Design review of a nanobody against a surface-adhesin protein E-like domain

The starting design was a 118-residue nanobody modelled against a surface-adhesin protein E-like domain-containing protein from Nitrospirota.

Target sequence, possibly one domain of the protein: MYDQGIQMTRLFLVAIVLLSSAPAYAEWVKVSDGDEVGRTVYVNPATIRRNSNLVKMWQLYDYKTVQTVGGTRFLTAEEQWEFDCAEERGRVLALKEFSGNMASGTMVYTNSEVGKWVPIMPGTTGQTVWNVACRKD

Starting nanobody: QLQLVESGGGLVQAGGSLRLSCTASGSVYAMGWFRQGPGKEREFVASIKWSDGSAYYADSVKGRFTISRDNAKNTLYLQMNSLKSEDTAVYYCAALRRVRGLDLSAHWGKGTRVTVSS

Modelled complex:
């Protein structure tokens, strides 16, 4: 009888901890449903770093089917972008490719060469991501 | 290397119509039209999401211009109706191509001149 009371107290504390668990704060937030290539786009607002009109943020592309680029096979691409909120343009700063979905499995490719500035084209996923980074809408 | 070939510009009277074309030599993520009028900054005209064909327009051209694509020909179109003198510009085709995530490069056509006379 006495040991059962202690066990119930321990189960209650475990239940409280589980019930009070919040989702991890560095979560991927979906901003696009799958397109014709089976790609879903996510952003991570917790990765936003601002310096004047320039904003860095990570985004993630999750694929239903294996992608092959330059002999590398992957199901996830993570990209760090820098957005110019004044001139409505962006550039890639870093890329990581993972063998599994949602950055699971292993990192199979990485590159940190800074891309050229590209315009944000209205109506593209690029605009949606730019709006999140630049706090539009 | 992605190449963009524009055509269809010319001289037209106000109220007239023109159709611009832009053919891309390779895969594109998104395409659009920009223009630069005399003494003006380059401005957005219209864009299209390549995957689903959703179109977007600058307010100044809504109802007069129609952007479209032909996936089989890898070609972007701009149908311009009810042209005004304010539409006089060099029109640039723009494309975004993803080579490998890090190199999402903007490619620009050489431009095609549209002159609208009264």
């Amino acid at each position: 009888m006495y040991d059962q009371g202690i066990q119930m107290t321990r189960l209650f504390l475990v239940a409280i901890v589980l019930l009070s668990s919040a989702p991890a704060y560095a979560e991927w937030v979906k901003v696009s449903d799958g397109d014709e290539v089976g790609r879903t786009v996510y952003v991570n607002p917790a990765t936003i770093r601002r310096n004047s009109n320039l904003v860095k943020m990570w985004q993630l592309y999750d694929y239903k089917t294996v992608q092959t680029v330059g002999g590398t096979r992957f199901l996830t691409a993570e990209e760090q972008w820098e957005f110019d909120c004044a001139e409505e343009r962006g550039r890639v700063l870093a890329l990581k490719e993972f063998s599994g979905n949602m950055a699971s499995g292993t990192m199979v490719y990485t590159n940190s060469e800074v891309g050229k500035w590209v315009p944000i084209m209205p109506g593209t996923t690029g605009q949606t991501v730019w709006n999140v980074a630049c706090r539009k809408d | 290397q992605l190449q963009l070939v524009e055509s269809g510009g010319g001289l037209v009277q106000a109220g007239g119509s023109l159709r611009l074309s832009c053919t891309a030599s390779g895969s594109v993520y998104a395409m659009g039209w920009f223009r630069q009028g005399p003494g003006k900054e380059r401005e957005f005209v219209a864009s299209i999401k390549w995957s689903d064909g959703s179109a977007y327009y600058a307010d100044s051209v809504k109802g007069r211009f129609t952007i479209s694509r032909d996936n089989a020909k890898n070609t972007l179109y701009l149908q311009m109706n009810s042209l005004k003198s304010e539409d006089t510009a060099v029109y640039y085709c723009a494309a975004l191509r993803r080579v490998r995530g890090l190199d999402l490069s903007a490619h620009w056509g050489k431009g095609t001149r549209v002159t609208v006379s009264s």

All structures and outcomes here were computed, and none was checked by experiment. Residues are numbered sequentially along each chain, not by an antibody scheme.

The nanobody sat across two patches. Its F44, S47, Y56, L96, L104 and A106 gathered around a largely nonpolar target loop running from V118 to G123. Its third binding loop, CDR3, also reached over the target's strands, where binder R98 and R100 formed salt bridges with target E79 and E97, respectively. Each candidate carried one mutation of the running best, initially this design.

1. S47->V changed a serine at the base of CDR2 that lay against target M121 and hydrogen bonded to the backbone of P122. The mutation was predicted to be severely damaging, and no reliable pose emerged. Valine cannot make that side-chain bond, and its branching may have crowded the target loop.

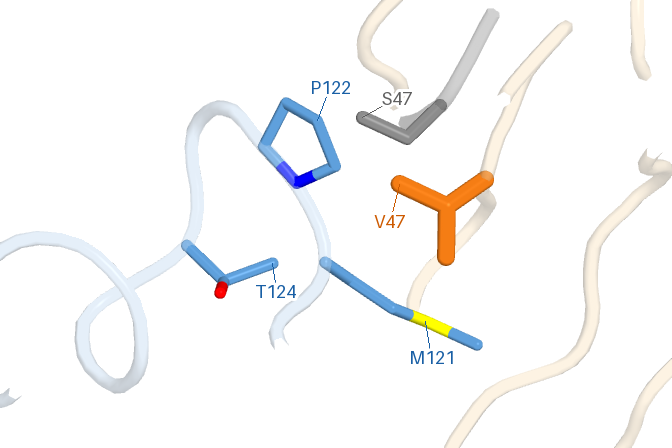
S47->V near target M121, P122 and T124, with the old side chain gray, the new one orange and target residues blue. Here and below, any dashes link polar atoms that lie close in one sampled model; the text goes by what most predictions agree on, which may be fewer bonds.

2. L102->K put a charge on a CDR3 position that rested on target V92, A94, L95 and N111. By the model, this candidate was about as likely to bind as the running best, and it was not kept. Lysine only grazed target V92 and E113, while binder F34 gained contact with target P119. Leucine's packing apparently contributed little or was compensated.

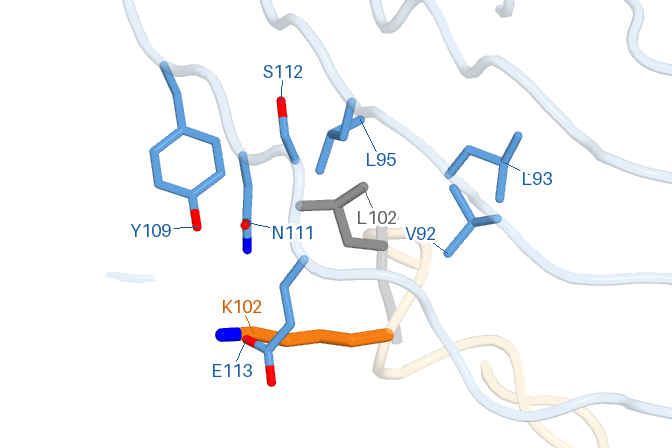
L102->K among target V92, L95, N111 and E113.

3. D52->G removed a CDR2 side chain that only brushed target E36. It was predicted to be tolerated, leaving the running best in place. Glycine made no lasting contact, which suggested that the aspartate had been dispensable.

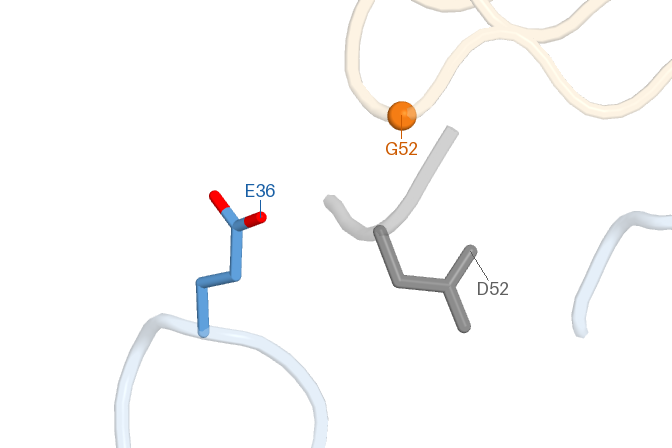
D52->G beside target E36.

4. S47->E placed a longer, acidic side chain where serine met target M121 and the P122 backbone. The model made this candidate far less likely to bind and could not dock it with confidence. Charged glutamate cannot donate a hydrogen bond, and it probably fitted poorly against the nonpolar loop.

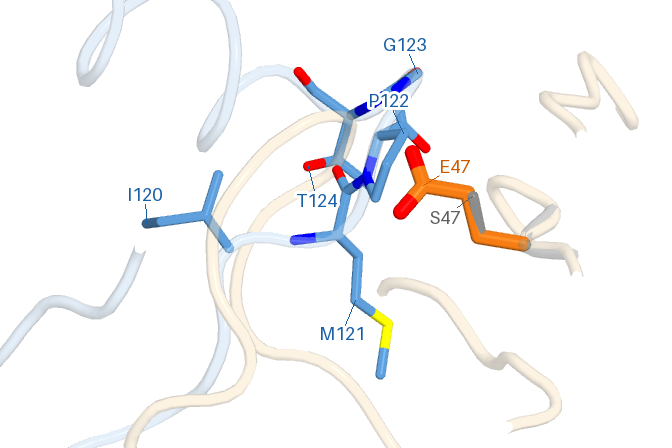
S47->E laid onto the earlier pose, with target I120 through T124.

5. R98->Y replaced the CDR3 arginine that paired with target E79 but also lay near the like charge of target R39. The prediction was neutral, and the mutation was left behind. The pose shifted, with tyrosine settling on target V37 and R39. New packing and relief from repulsion may have balanced the lost salt bridge.

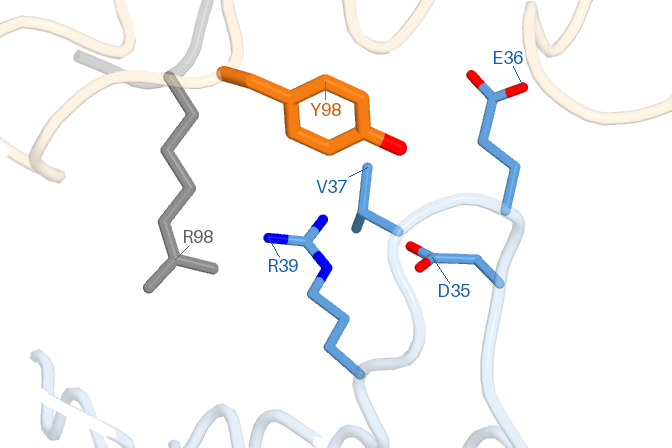
R98->Y near target V37 and R39, with the old binder laid onto the new pose.

6. S47->N offered an amide in place of the hydroxyl beside target M121 and P122. This mutation was predicted to be tolerated, though it was not adopted. Asparagine preserved both the M121 contact and the bond to the P122 backbone. Set against valine and glutamate, it pointed to a need for a compact, neutral hydrogen-bond donor.

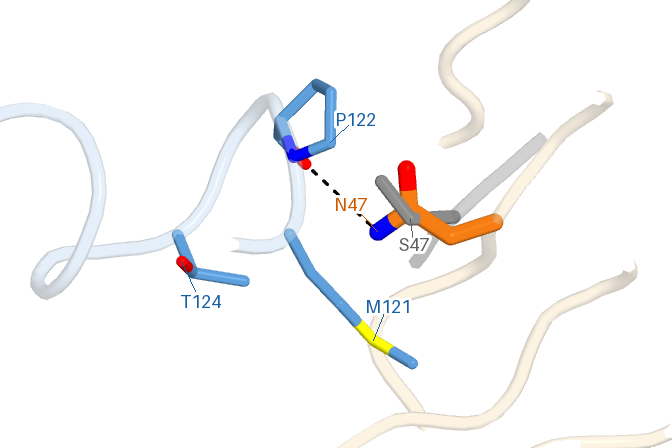
S47->N with target M121, P122 and T124.

7. L96->Y enlarged a CDR3 residue nestled against target V118, P119 and M121. The modelled likelihood of binding stayed about level, so leucine remained. In a shifted pose, tyrosine kept the M121 contact and hydrogen bonded to the P119 backbone. Its ring seemed an adequate substitute for leucine's nonpolar surface.

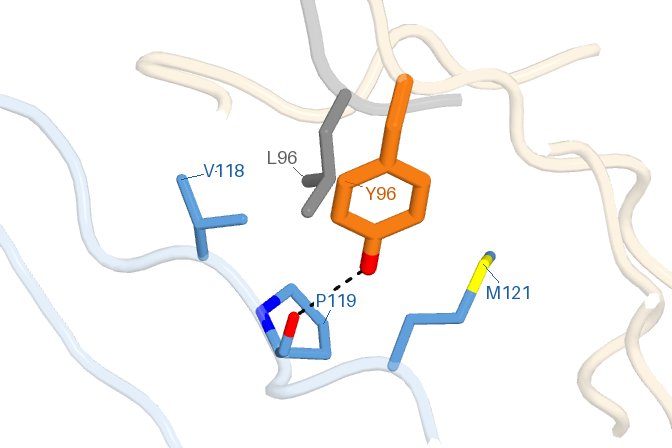
L96->Y against target V118, P119 and M121.

8. K49->N shortened a CDR2 lysine that made glancing contact with target G123. The candidate was less likely to bind, by the model, and had no dependable pose. So slight a contact did not explain the loss, although lysine's hydrocarbon stem may have mattered.

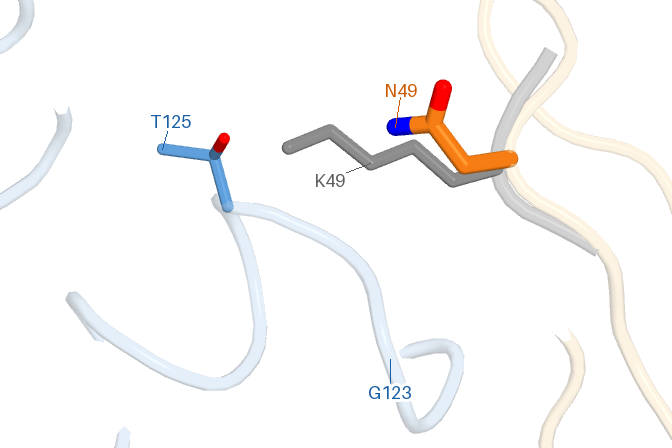
K49->N superimposed on the earlier pose, near target G123 and T125.

9. R100->L exchanged a CDR3 arginine that formed a salt bridge with target E97, hydrogen bonded to T72 and the V69 backbone, and lay against V69, L95 and Y109. It was predicted to be damaging, and the nanobody's placement became uncertain. Leucine could offer packing but none of those polar bonds, the likely cause.

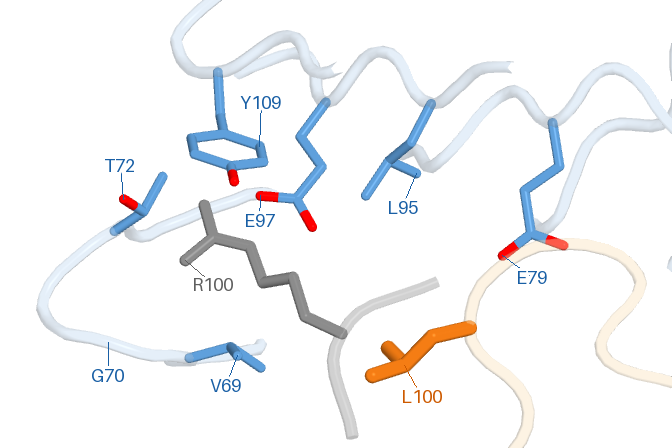
R100->L laid onto the earlier pose, among target V69, T72, L95, E97 and Y109.

10. Y29->S trimmed a CDR1 ring that skimmed target R39, T124 and T125. Predicted binding hardly changed, and tyrosine was retained. Serine found no consistent partner, so the ring appeared to contribute little in this design.

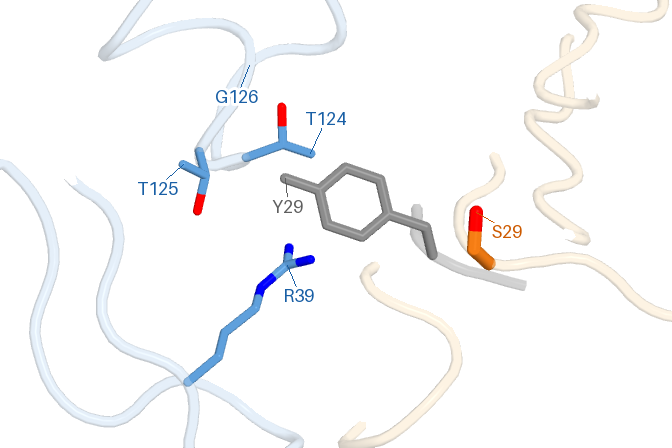
Y29->S near target R39, T124 and T125.

11. D52->N neutralized the aspartate at the fringe of target E36. The model rated it as tolerated, and the running best stood. Like glycine, asparagine held no stable contact, as would be expected of a peripheral position.

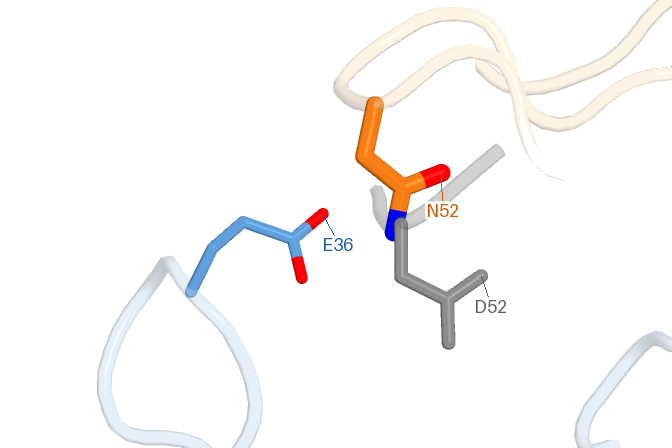
D52->N next to target E36.

12. K49->L made the lysine near target G123 hydrophobic. The mutation was predicted to be advantageous, and this candidate became the running best. Leucine packed against target D35 and T124, and binder Y29 engaged both as well, while binder R98 lost its bridge to target E79. Given the asparagine result, added nonpolar surface was a likelier explanation than charge removal alone.

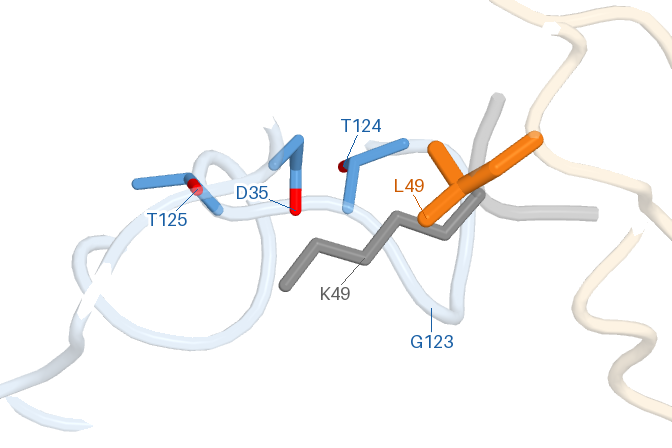
K49->L with target D35, G123, T124 and T125.

13. D103->N took the charge off a CDR3 residue that touched target V92 and bonded through its own backbone to target E79. This candidate was neither more nor less likely to bind, by the model, and was set aside. Both contacts survived, presumably because neither required the charge.

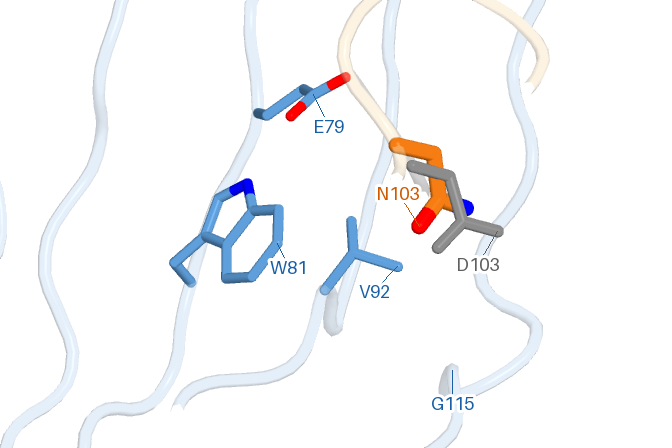
D103->N near target E79, W81 and V92.

14. G32->W introduced a large ring just after CDR1, where glycine had scarcely reached target M121. The predicted effect was very damaging, with no trustworthy pose. Tryptophan probably occupied space that the target loop needed.

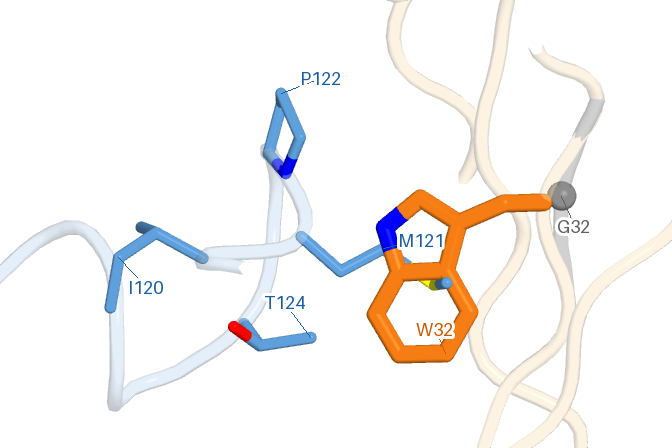
G32->W overlaid on the earlier pose, with target I120, M121, P122 and T124.

15. L102->S shrank a leucine that by now lay against target Q59, Y61 and E79, with its backbone bonded to E79. The model found the candidate more likely to bind, and it took over as the running best. Serine kept the backbone bond and the Y61 packing while hydrogen bonding to target Q59, Y61, E79 and W81. A small hydroxyl seemed to suit this polar cluster in a way that leucine, or the long lysine tried on the starting design, had not.

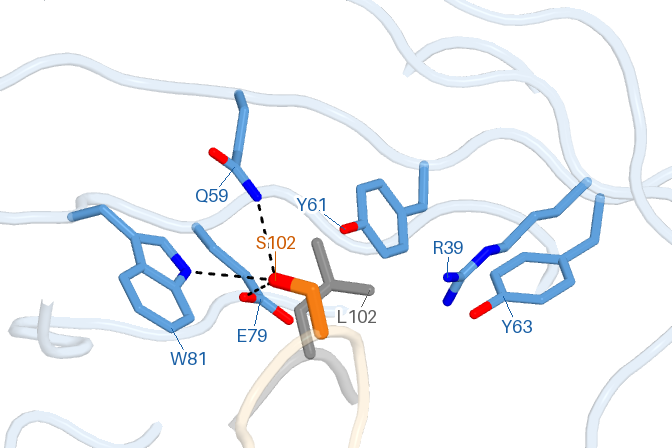
L102->S among target Q59, Y61, E79 and W81.

16. A94->L extended a residue at the base of CDR3 that only just met target M121. Predicted to be advantageous, it joined L49 and S102 in the running best. The leucine rested on target P119 and M121, while binder L96 gave up its P119 contact. It probably filled spare room beside the hydrophobic loop.

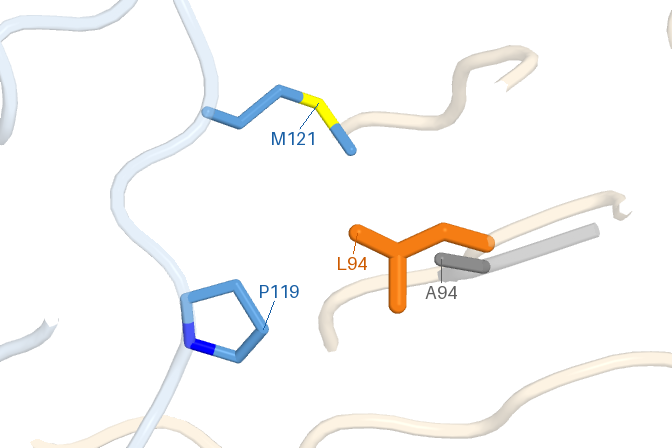
A94->L against target P119 and M121.

17. L96->N put a polar side chain where leucine still covered target M121. Binding became far less likely, by the model, and the mutation was dropped. Asparagine made only faint contact with target M121 and T124, and binder S102 lost contacts with target Q59, Y61 and E79. Since tyrosine had been tolerated earlier, the position appeared to need nonpolar bulk.

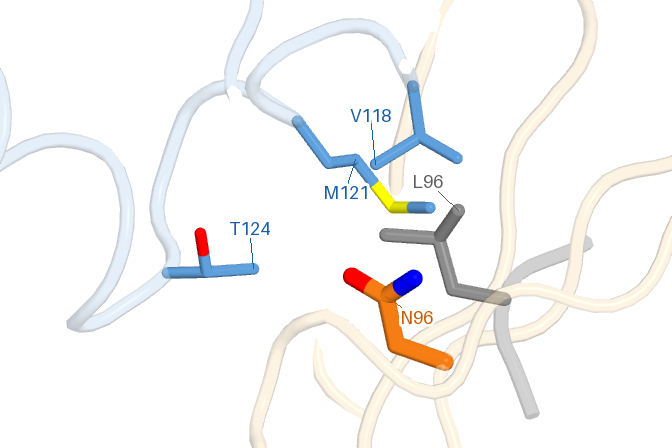
L96->N near target V118, M121 and T124.

18. D103->Y swapped the aspartate on target V92 for an aromatic residue. It was predicted to be damaging and was not carried forward. Tyrosine spread over target V92, L95, N111 and G115 and bonded to the N111 and E113 backbones. However, binder R98 lost a salt bridge it had acquired with target E36, and binder S102 lost its bond to target Q59 and its packing on Y61. Those losses may have outweighed the added contacts.

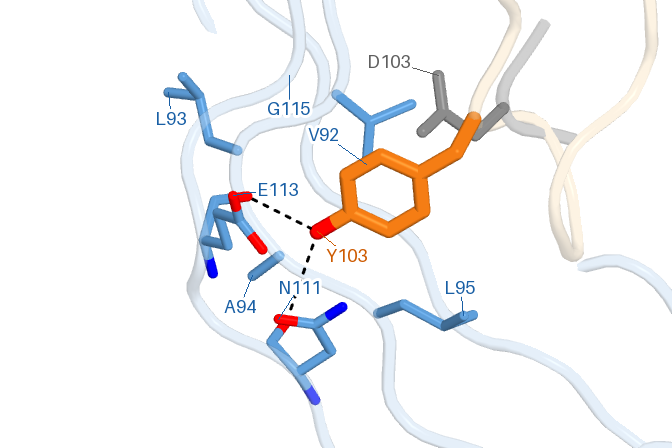
D103->Y among target V92, L95, N111, E113 and G115.

The best design overall was candidate 16, combining K49->L, L102->S and A94->L. By the model, it was far more likely to bind than the start, and its interface was predicted with confidence.

Final nanobody: QLQLVESGGGLVQAGGSLRLSCTASGSVYAMGWFRQGPGKEREFVASILWSDGSAYYADSVKGRFTISRDNAKNTLYLQMNSLKSEDTAVYYCLALRRVRGSDLSAHWGKGTRVTVSS

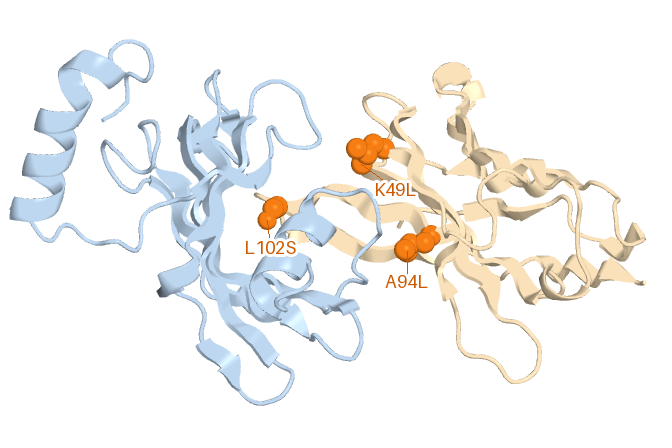
The whole final complex, with the target pale blue, the binder pale orange and the side chains changed by K49->L, A94->L and L102->S as orange spheres.

The predictions favored a binder that enclosed the target's P119 to T124 loop in nonpolar side chains: binder L94 and L96 around target M121, F44 and Y56 on target P122, and L49 on target T124. Within that patch, binder position 47 called for serine or asparagine to bond to the target backbone. Over the strands, the preference was for specific polar contacts, with binder R100 reaching target E97 and a small hydroxyl at binder 102 among target Q59, E79 and W81. Binder positions 29, 52 and 98 accepted the substitutions tried.

The changes to avoid in the binder, according to the predictions, were great bulk at 32, valine or an acid at 47, a short polar residue at 49 or 96, a purely hydrophobic replacement for R100, and an aromatic ring at 103, where extra contacts came with a loosening of those nearby.